Client: The target is the TetR/AcrR family transcriptional regulator C-terminal domain-containing protein from Traorella.

Target sequence: MSHTKKALGNALKQLTHEKPFDRISVSDITSKCNLNRQTFYYHFQDKYECLEWVYLHDCLDPLTHGIGIDNWEKRIEKMLMIMSNDQEFYMRTIHATPKSFIDPCFAIFKNLFLHAIHVIDENDYVDDQEEEFISEFLAQGCVGCIISWVDKGMKMTPIDLSSKLKKIEADMEQLKKQKRKLKALR

Starting minibinder: MRELYNEEFREEFRKFTEEMKNRDGDDDNGYNRRLWLEELDEFFRRLRRRFRRLRRERRREERR

Predicted starting complex, target first:
């Protein structure tokens, strides 16, 4: 891990507690950690890339650590706990660029749910277009719920939110199984 | 079978994340920071194609 990227990222995080993200300059970041602008631009093209790196390192890496179809709600809970420990940073920055959180979370959730559908539907009853739509719907729903939770001040506990997301996924799976049984009776 | 595919998914994703972390620490050449999202999308696309192929091959073998 780069100690320099970590110092720049920590400086950015500290600055978000002092002023809005759009008012933070590269000079502010480098001054906060006693580095120069050339060092910043060696690592990041702009403050948005620095923010993307902070999100990846601080919350997305913990989300992805050991994630699978049997534990994704627990990995989400872990990420939400990390986010709740620095509420002001996430509340002030989560909409700064979709590349920091929204896009990567969607990609992770969509592919995880697509894989889960593919594994569960061993007889290929669900075609490829339906798999894509269902996985996108679930992923958009999860991302949207997390974003709404941040926007509302993170009032719901991480375990409660992650449990509600898991229940929705489980209920949809149960409904799909019942639909297959009804078709077979005909 | 579900647990086998889940373990393969988890192990392949772990390998991907470790490789991305190793690249993150390379300060020597000033390498352009490859967008993590683009690497993630390509990784998942490759993984999905592999699992679809494996499922089709297994069904072919079961019919023999």
């Amino acid at each position: 891990m780069s100690h320099t990227k970590k110092a720049l990222g920590n400086a950015l995080k500290q600055l978000t507690h002092e002023k809005p993200f759009d008012r933070i300059s590269v000079s502010d970041i480098t001054s906060k950690c006693n580095l120069n602008r050339q060092t910043f631009y060696y690592h990041f093209q702009d403050k948005y890339e620095c923010l993307e790196w902070v999100y990846l390192h601080d919350c997305l890496d913990p989300l992805t650590h050991g994630i699978g179809i049997d534990n994704w709600e627990k990995r989400i809970e872990k990420m939400l706990m990390i986010m709740s420990n620095d509420q002001e940073f996430y509340m002030r920055t989560i909409h700064a660029t979709p590349k920091s959180f929204i896009d990567p979370c969607f990609a992770i959730f969509k592919n995880l749910f697509l894989h889960a559908i593919h594994v569960i539907d061993e007889n290929d009853y669900v075609d490829d277009q339906e798999e894509e739509f269902i996985s996108e719907f679930l992923a958009q729903g999860c991302v949207g719920c997390i974003i709404s939770w941040v926007d509302k001040g993170m009032k719901m506990t991480p375990i409660d939110l992650s449990s509600k997301l898991k229940k929705i996924e489980a209920d949809m799976e149960q409904l799909k199984k019942q639909k297959r049984k009804l078709k077979a009776l005909r | 079978m579900r647990e086998l595919y889940n373990e393969e998914f988890r192990e392949e994703f772990r390998k991907f994340t470790e490789e991305m972390k190793n690249r993150d620490g390379d300060d020597d050449n000033g390498y352009n920071r490859r967008l993590w999202l683009e690497e993630l999308d390509e990784f998942f696309r490759r993984l999905r194609r592999r699992f679809r192929r494996l499922r089709r091959e297994r069904r072919r073998e079961e019919r023999r």

Consultant: All structures and binding effects here are computed predictions, not laboratory measurements.

Client: The binder's loop residue D24 forms a salt bridge with target K5, and both hydrogen-bonds to and rests against target W53. Does D24P weaken or strengthen the predicted grip?

Consultant: It weakens it, so the starting design remains the reference, our best so far. The candidate has no reliable predicted pose. Proline can make neither the salt bridge nor a side-chain hydrogen bond, and may also constrain the loop.

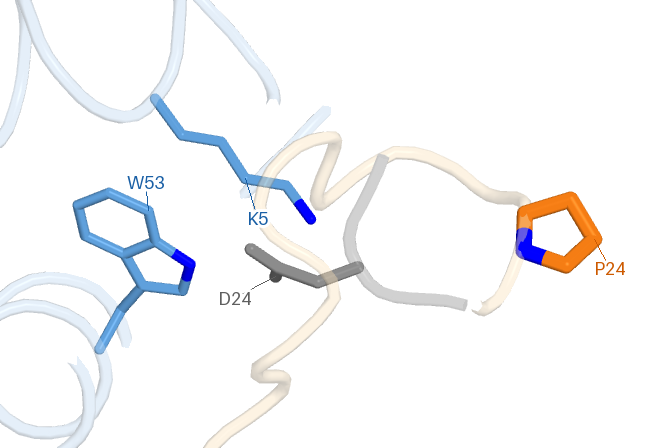
D24P overlaid on the earlier pose, with the old side chain gray, the new one orange, and target K5 and W53 blue. Each close-up shows one of several predicted models, with close polar atoms joined by dashes; the discussion ignores those that don't recur across predictions.

Client: In the binder's first helix, Y5 lies against target V119, and its backbone hydrogen-bonds to target H115. How does Y5L compare with the reference?

Consultant: It matches it closely in predicted affinity and is not kept. Leucine preserves both interactions, which suggests that neither needs the aromatic ring.

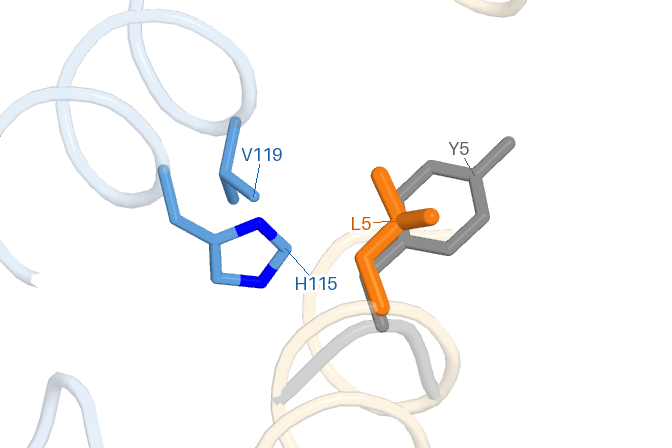
Y5L beside target H115 and V119.

Client: L37, in the binder's second helix, sits against target D103 and P104. If the L37E candidate were made, would it lose grip?

Consultant: Yes, its predicted grip would loosen, so leucine stays. The candidate cannot be placed with confidence. Glutamate probably suits the nonpolar ring of P104 poorly and may be repelled by D103.

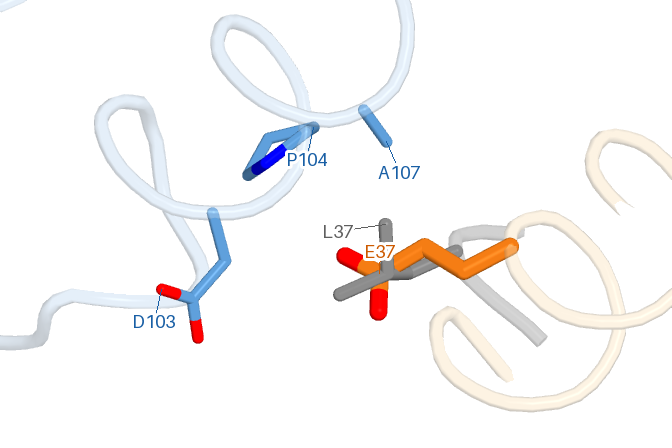
L37E with target D103, P104 and A107.

Client: R33, in the same helix, hydrogen-bonds to the backbone of target H43 and lies near target K5, another positive charge. Is R33M likely to make the binder stickier?

Consultant: Yes, it is predicted to be far stickier and becomes the reference. Methionine nestles against target E52, L56, K99 and P104. Relieving repulsion and adding flexible, nonpolar packing probably outweigh the lost hydrogen bond.

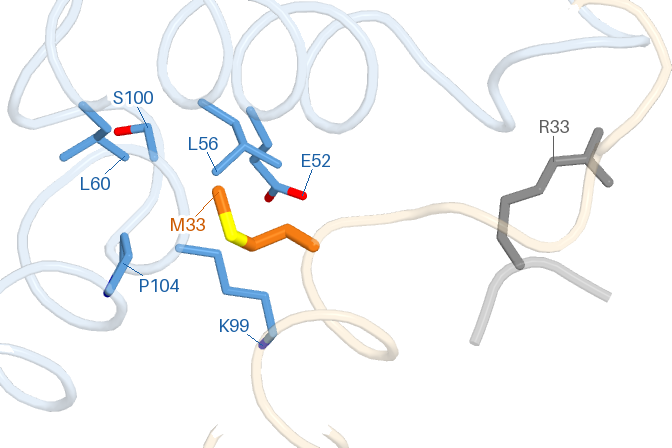
R33M, with the old binder overlaid on the new pose, among target E52, L56, L60, K99, S100 and P104.

Client: Further along that helix, F44 contacts target N111. Does F44E undermine what the reference does well?

Consultant: Yes, it undermines predicted binding and is dropped. Glutamate reaches target K110 to form a salt bridge, but also approaches the negative target E132. That repulsion and the missing ring may cost more than the bridge returns.

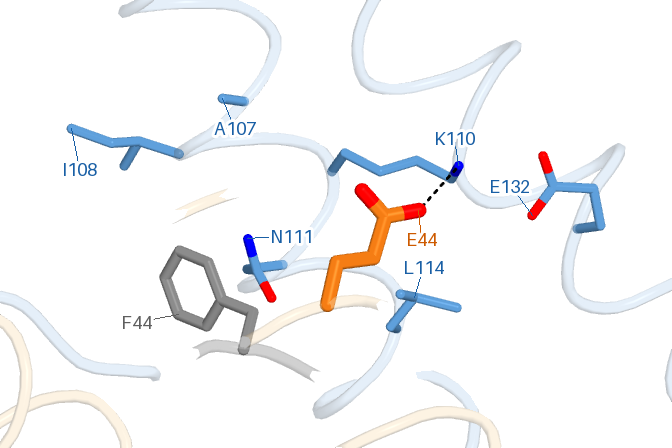
F44E near target K110, N111 and E132.

Client: R2, in the binder's first helix, touches target V119 and forms a salt bridge with target E173. Will the target be bound less tightly after R2W?

Consultant: No, about equally tightly in the prediction, so R2 stays. Tryptophan leans on target D70 instead, suggesting that the old contacts are minor or replaceable.

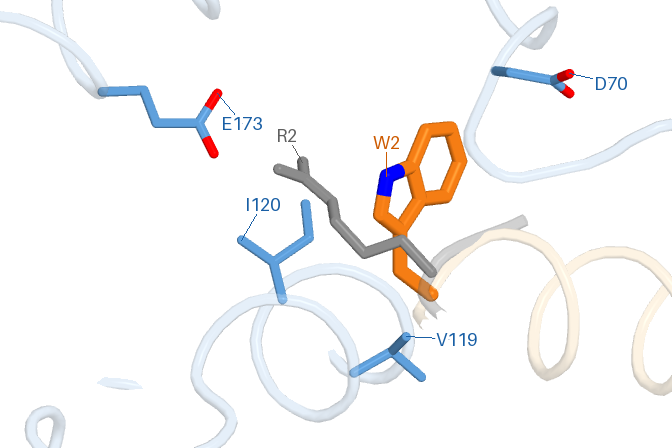
R2W with target D70, V119, I120 and E173.

Client: R55, in the binder's second helix, hydrogen-bonds to the target backbone at H118 and D121, rests on H118 and pairs with target D124. Does R55K weaken or strengthen the grip?

Consultant: Neither, the predicted grip is essentially unchanged, and the reference stands. Lysine keeps those interactions and also touches target E122. Either long, positive side chain seems to suit this acidic loop.

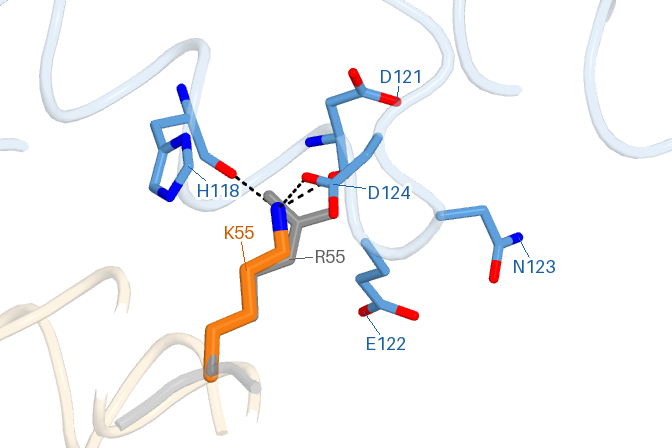
R55K beside target H118, D121, E122, N123 and D124.

Client: In the binder's first helix, Y5 meets target V119, N6 grazes target I69, D70 and H115, and F13 lies against target I67 and I108. How does a candidate with Y5R, N6Q and F13Q compare with the reference?

Consultant: It falls far short in predicted affinity, has no dependable pose and is discarded. Replacing two aromatic residues with polar ones plausibly strips away hydrophobic packing, though no single substitution can be blamed.

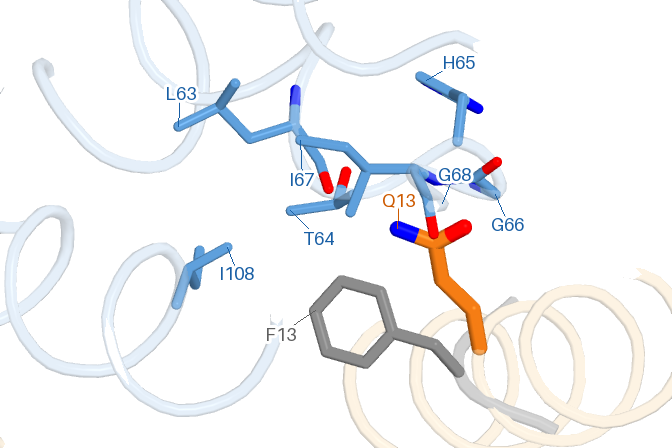
F13Q overlaid on the earlier pose, near target T64, I67 and I108.

Client: Back to binder L37, against target D103 and P104. Would an L37K candidate lose grip?

Consultant: Yes, its predicted grip would loosen greatly, so leucine stays again. Lysine only brushes target D103 and A107. Since both charges fare poorly, this position probably needs nonpolar contact with P104.

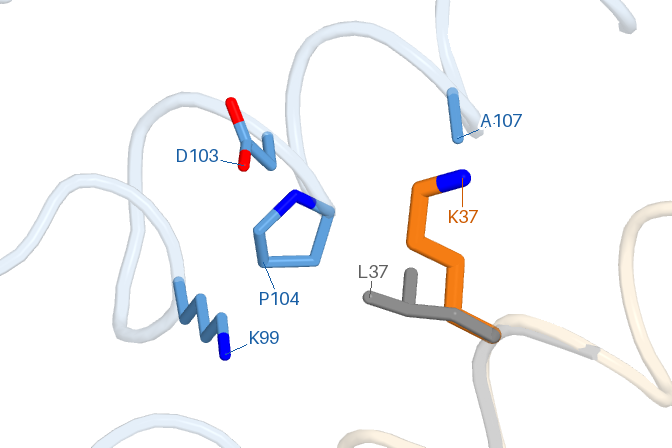
L37K with target K99, D103, P104 and A107.

Client: N32, in the binder's loop, touches target E49. Is N32V likely to make the binder stickier?

Consultant: No, it is predicted to be far less sticky and is set aside. No trustworthy pose emerges, and the old contact hardly explains so large a loss. Asparagine may allow a backbone turn that branched valine resists.

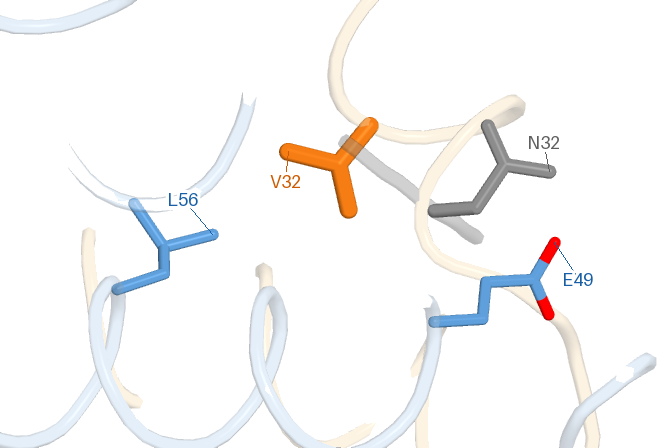
N32V overlaid on the earlier pose, near target E49 and L56.

Client: Binder F44 still rests on target N111. Does F44Y undermine the reference?

Consultant: Yes, predicted binding suffers, and phenylalanine stays. Tyrosine keeps N111 and adds target H115, while binder F9 loses contact with target L112. Accommodating the hydroxyl may disturb the neighboring packing.

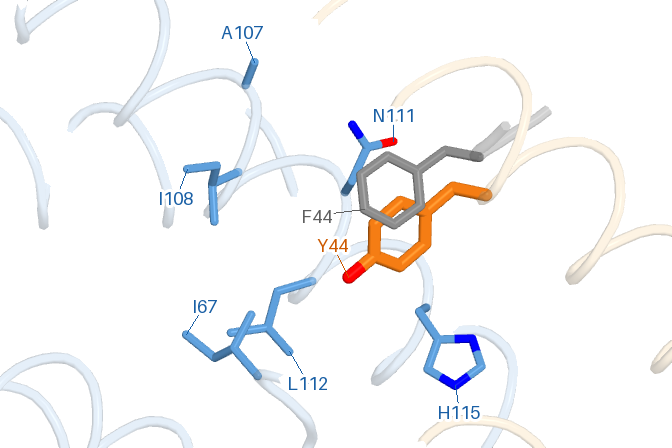
F44Y among target I108, N111, L112 and H115.

Client: Binder F13 contacts target I67 and I108, and T17, in the same helix, touches target T64 and hydrogen-bonds to its backbone. Binder R55 holds target H118, D121 and D124. Will the target be bound less tightly after F13M, T17S and R55K together?

Consultant: No, more tightly by prediction, and all three enter the reference. M13 lies against target G66 and I67, while S17 hydrogen-bonds to T64 and touches target H65. K55 keeps arginine's partners and adds target E122. Because R55K alone changes little, the gain may come from the first helix fitting the target loop better, but the contributions cannot be separated.

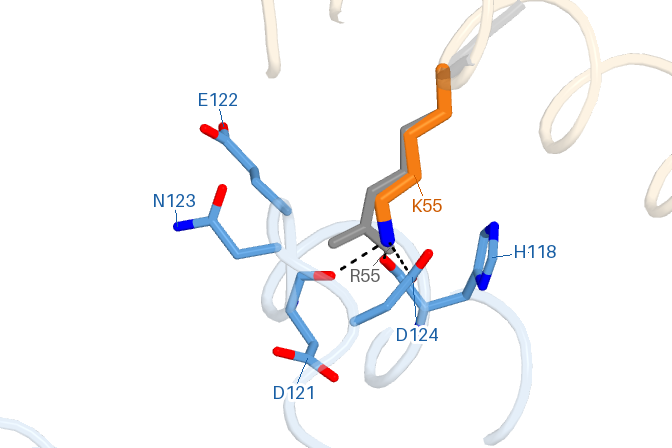
R55K in the combined candidate, with target H118, D121, E122 and D124.

Client: Binder D24 engages target K5 and W53, and binder F44 touches target N111. R59, late in the binder's second helix, hydrogen-bonds to the backbone of target E122 and pairs with target D124. Do D24L, F44Q and R59A together weaken or strengthen the grip?

Consultant: They weaken the predicted grip greatly, and none is kept. L24 shifts to target L56 and H57, Q44 touches target N111 and L114, and A59 makes no lasting contact. Giving up salt bridges at widely separated sites, along with an aromatic ring, is a plausible combined cause.

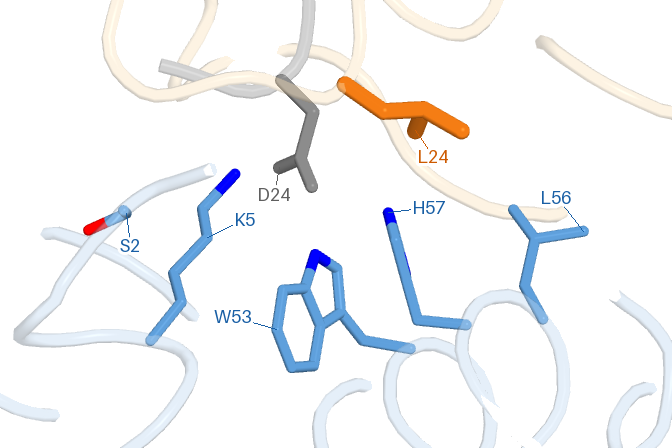
D24L with target S2, K5, W53, L56 and H57.

Client: F51, in the binder's second helix, lies on target H115. How does F51T compare with the reference?

Consultant: It outperforms it in predicted affinity and becomes the new reference. Threonine contacts target H118 instead. Elsewhere, binder S17 gains a hydrogen bond to target D61, and binder D24 a backbone hydrogen bond with target M1. The smaller side chain may let the binder settle differently, though other contacts are lost and the local change does not explain the gain.

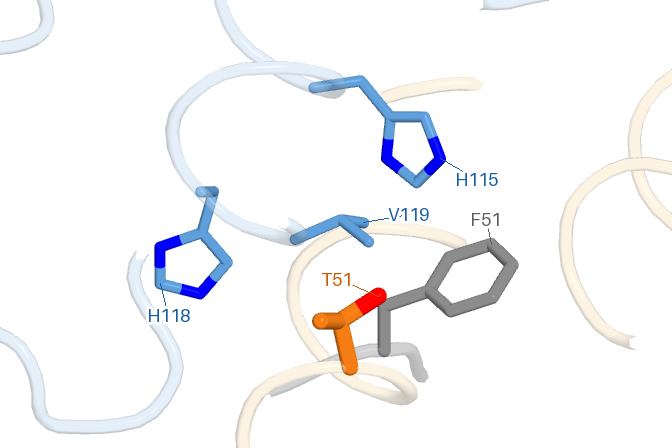
F51T beside target H115, H118 and V119.

Client: Binder D24 now hydrogen-bonds with target M1, S2 and W53 and keeps its salt bridge to target K5. If the D24Y candidate were made, would it lose grip?

Consultant: Yes, its modelled grip would loosen, so aspartate stays. Tyrosine spreads over target W53, L56, H57 and D61, with a backbone hydrogen bond to W53, but gives up M1, S2 and K5. Added bulk apparently cannot replace the polar network of a small, negative side chain.

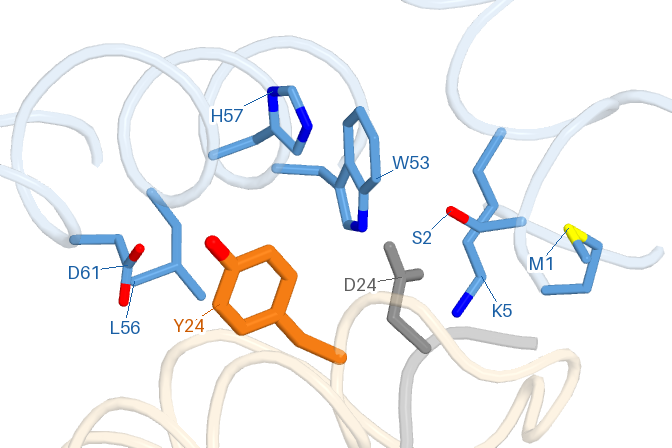
D24Y among target M1, S2, K5, W53, L56, H57 and D61.

Client: The binder's loop residue Y31 lies against target W53, L56 and H57 and hydrogen-bonds to target D61. In the binder's second helix, W36 contacts target L56, T64 and I108, and K55 holds target H118, D121, E122 and D124. Are Y31N, W36L and K55V together likely to make it stickier?

Consultant: No, it is expected to be far less sticky, and the reference stands. The candidate has no reliable placement. Shrinking two aromatic residues and removing a positive charge probably sacrifices both packing and charge pairing, but each substitution's share is unknown.

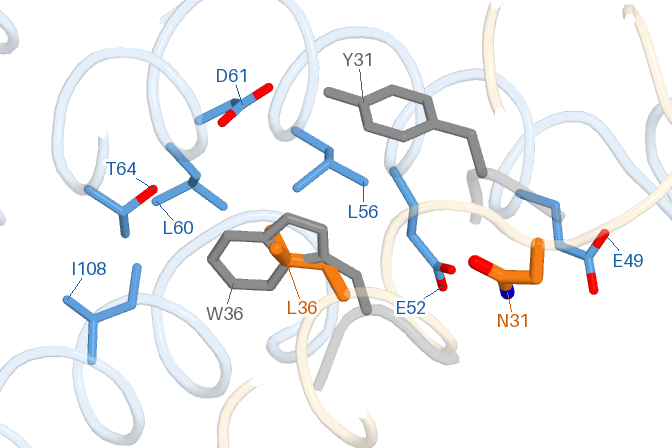
Y31N and W36L overlaid on the earlier pose, near target L56, D61, T64 and I108.

Client: Which design comes out best overall?

Consultant: The one carrying F13M, T17S, R33M, F51T and R55K. It is predicted to bind far better than the start, with a confidently modelled interface.

Final sequence: MRELYNEEFREEMRKFSEEMKNRDGDDDNGYNMRLWLEELDEFFRRLRRRTRRLKRERRREERR

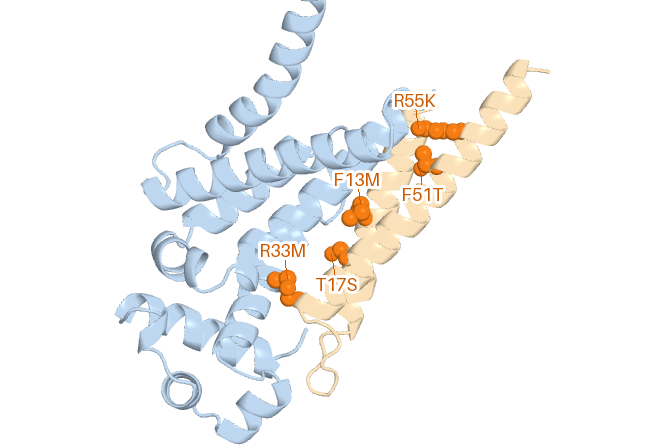
The final complex, with the target pale blue, the binder pale orange and side chains that differ from the start as orange spheres.

Client: What does this target want from a binder?

Consultant: The predictions favor nonpolar side chains over target L56, P104 and I108. The clearest evidence is for methionine at binder position 33 and leucine at 37. Binder Y31 and W36 also cover this area, though their substitutions come only in a group. At binder position 44, facing target N111, phenylalanine is favored over glutamate and tyrosine.

Around that core, the predictions favor aspartate at binder position 24 for target K5 and W53, asparagine at binder position 32, and threonine over phenylalanine at 51. Lysine or arginine at 55 suits the target's acidic loop around D124. Binder M13 and S17, beside the target loop from H65 to I67, are favored in combination with K55, while binder positions 2 and 5 tolerate tryptophan and leucine respectively.

They disfavor arginine at binder position 33, either charge at 37, proline or tyrosine at 24, valine at 32, and making the first helix's contact face broadly polar. A new salt bridge or extra contact can still accompany weaker predicted binding, so weigh each against what the old residue provides.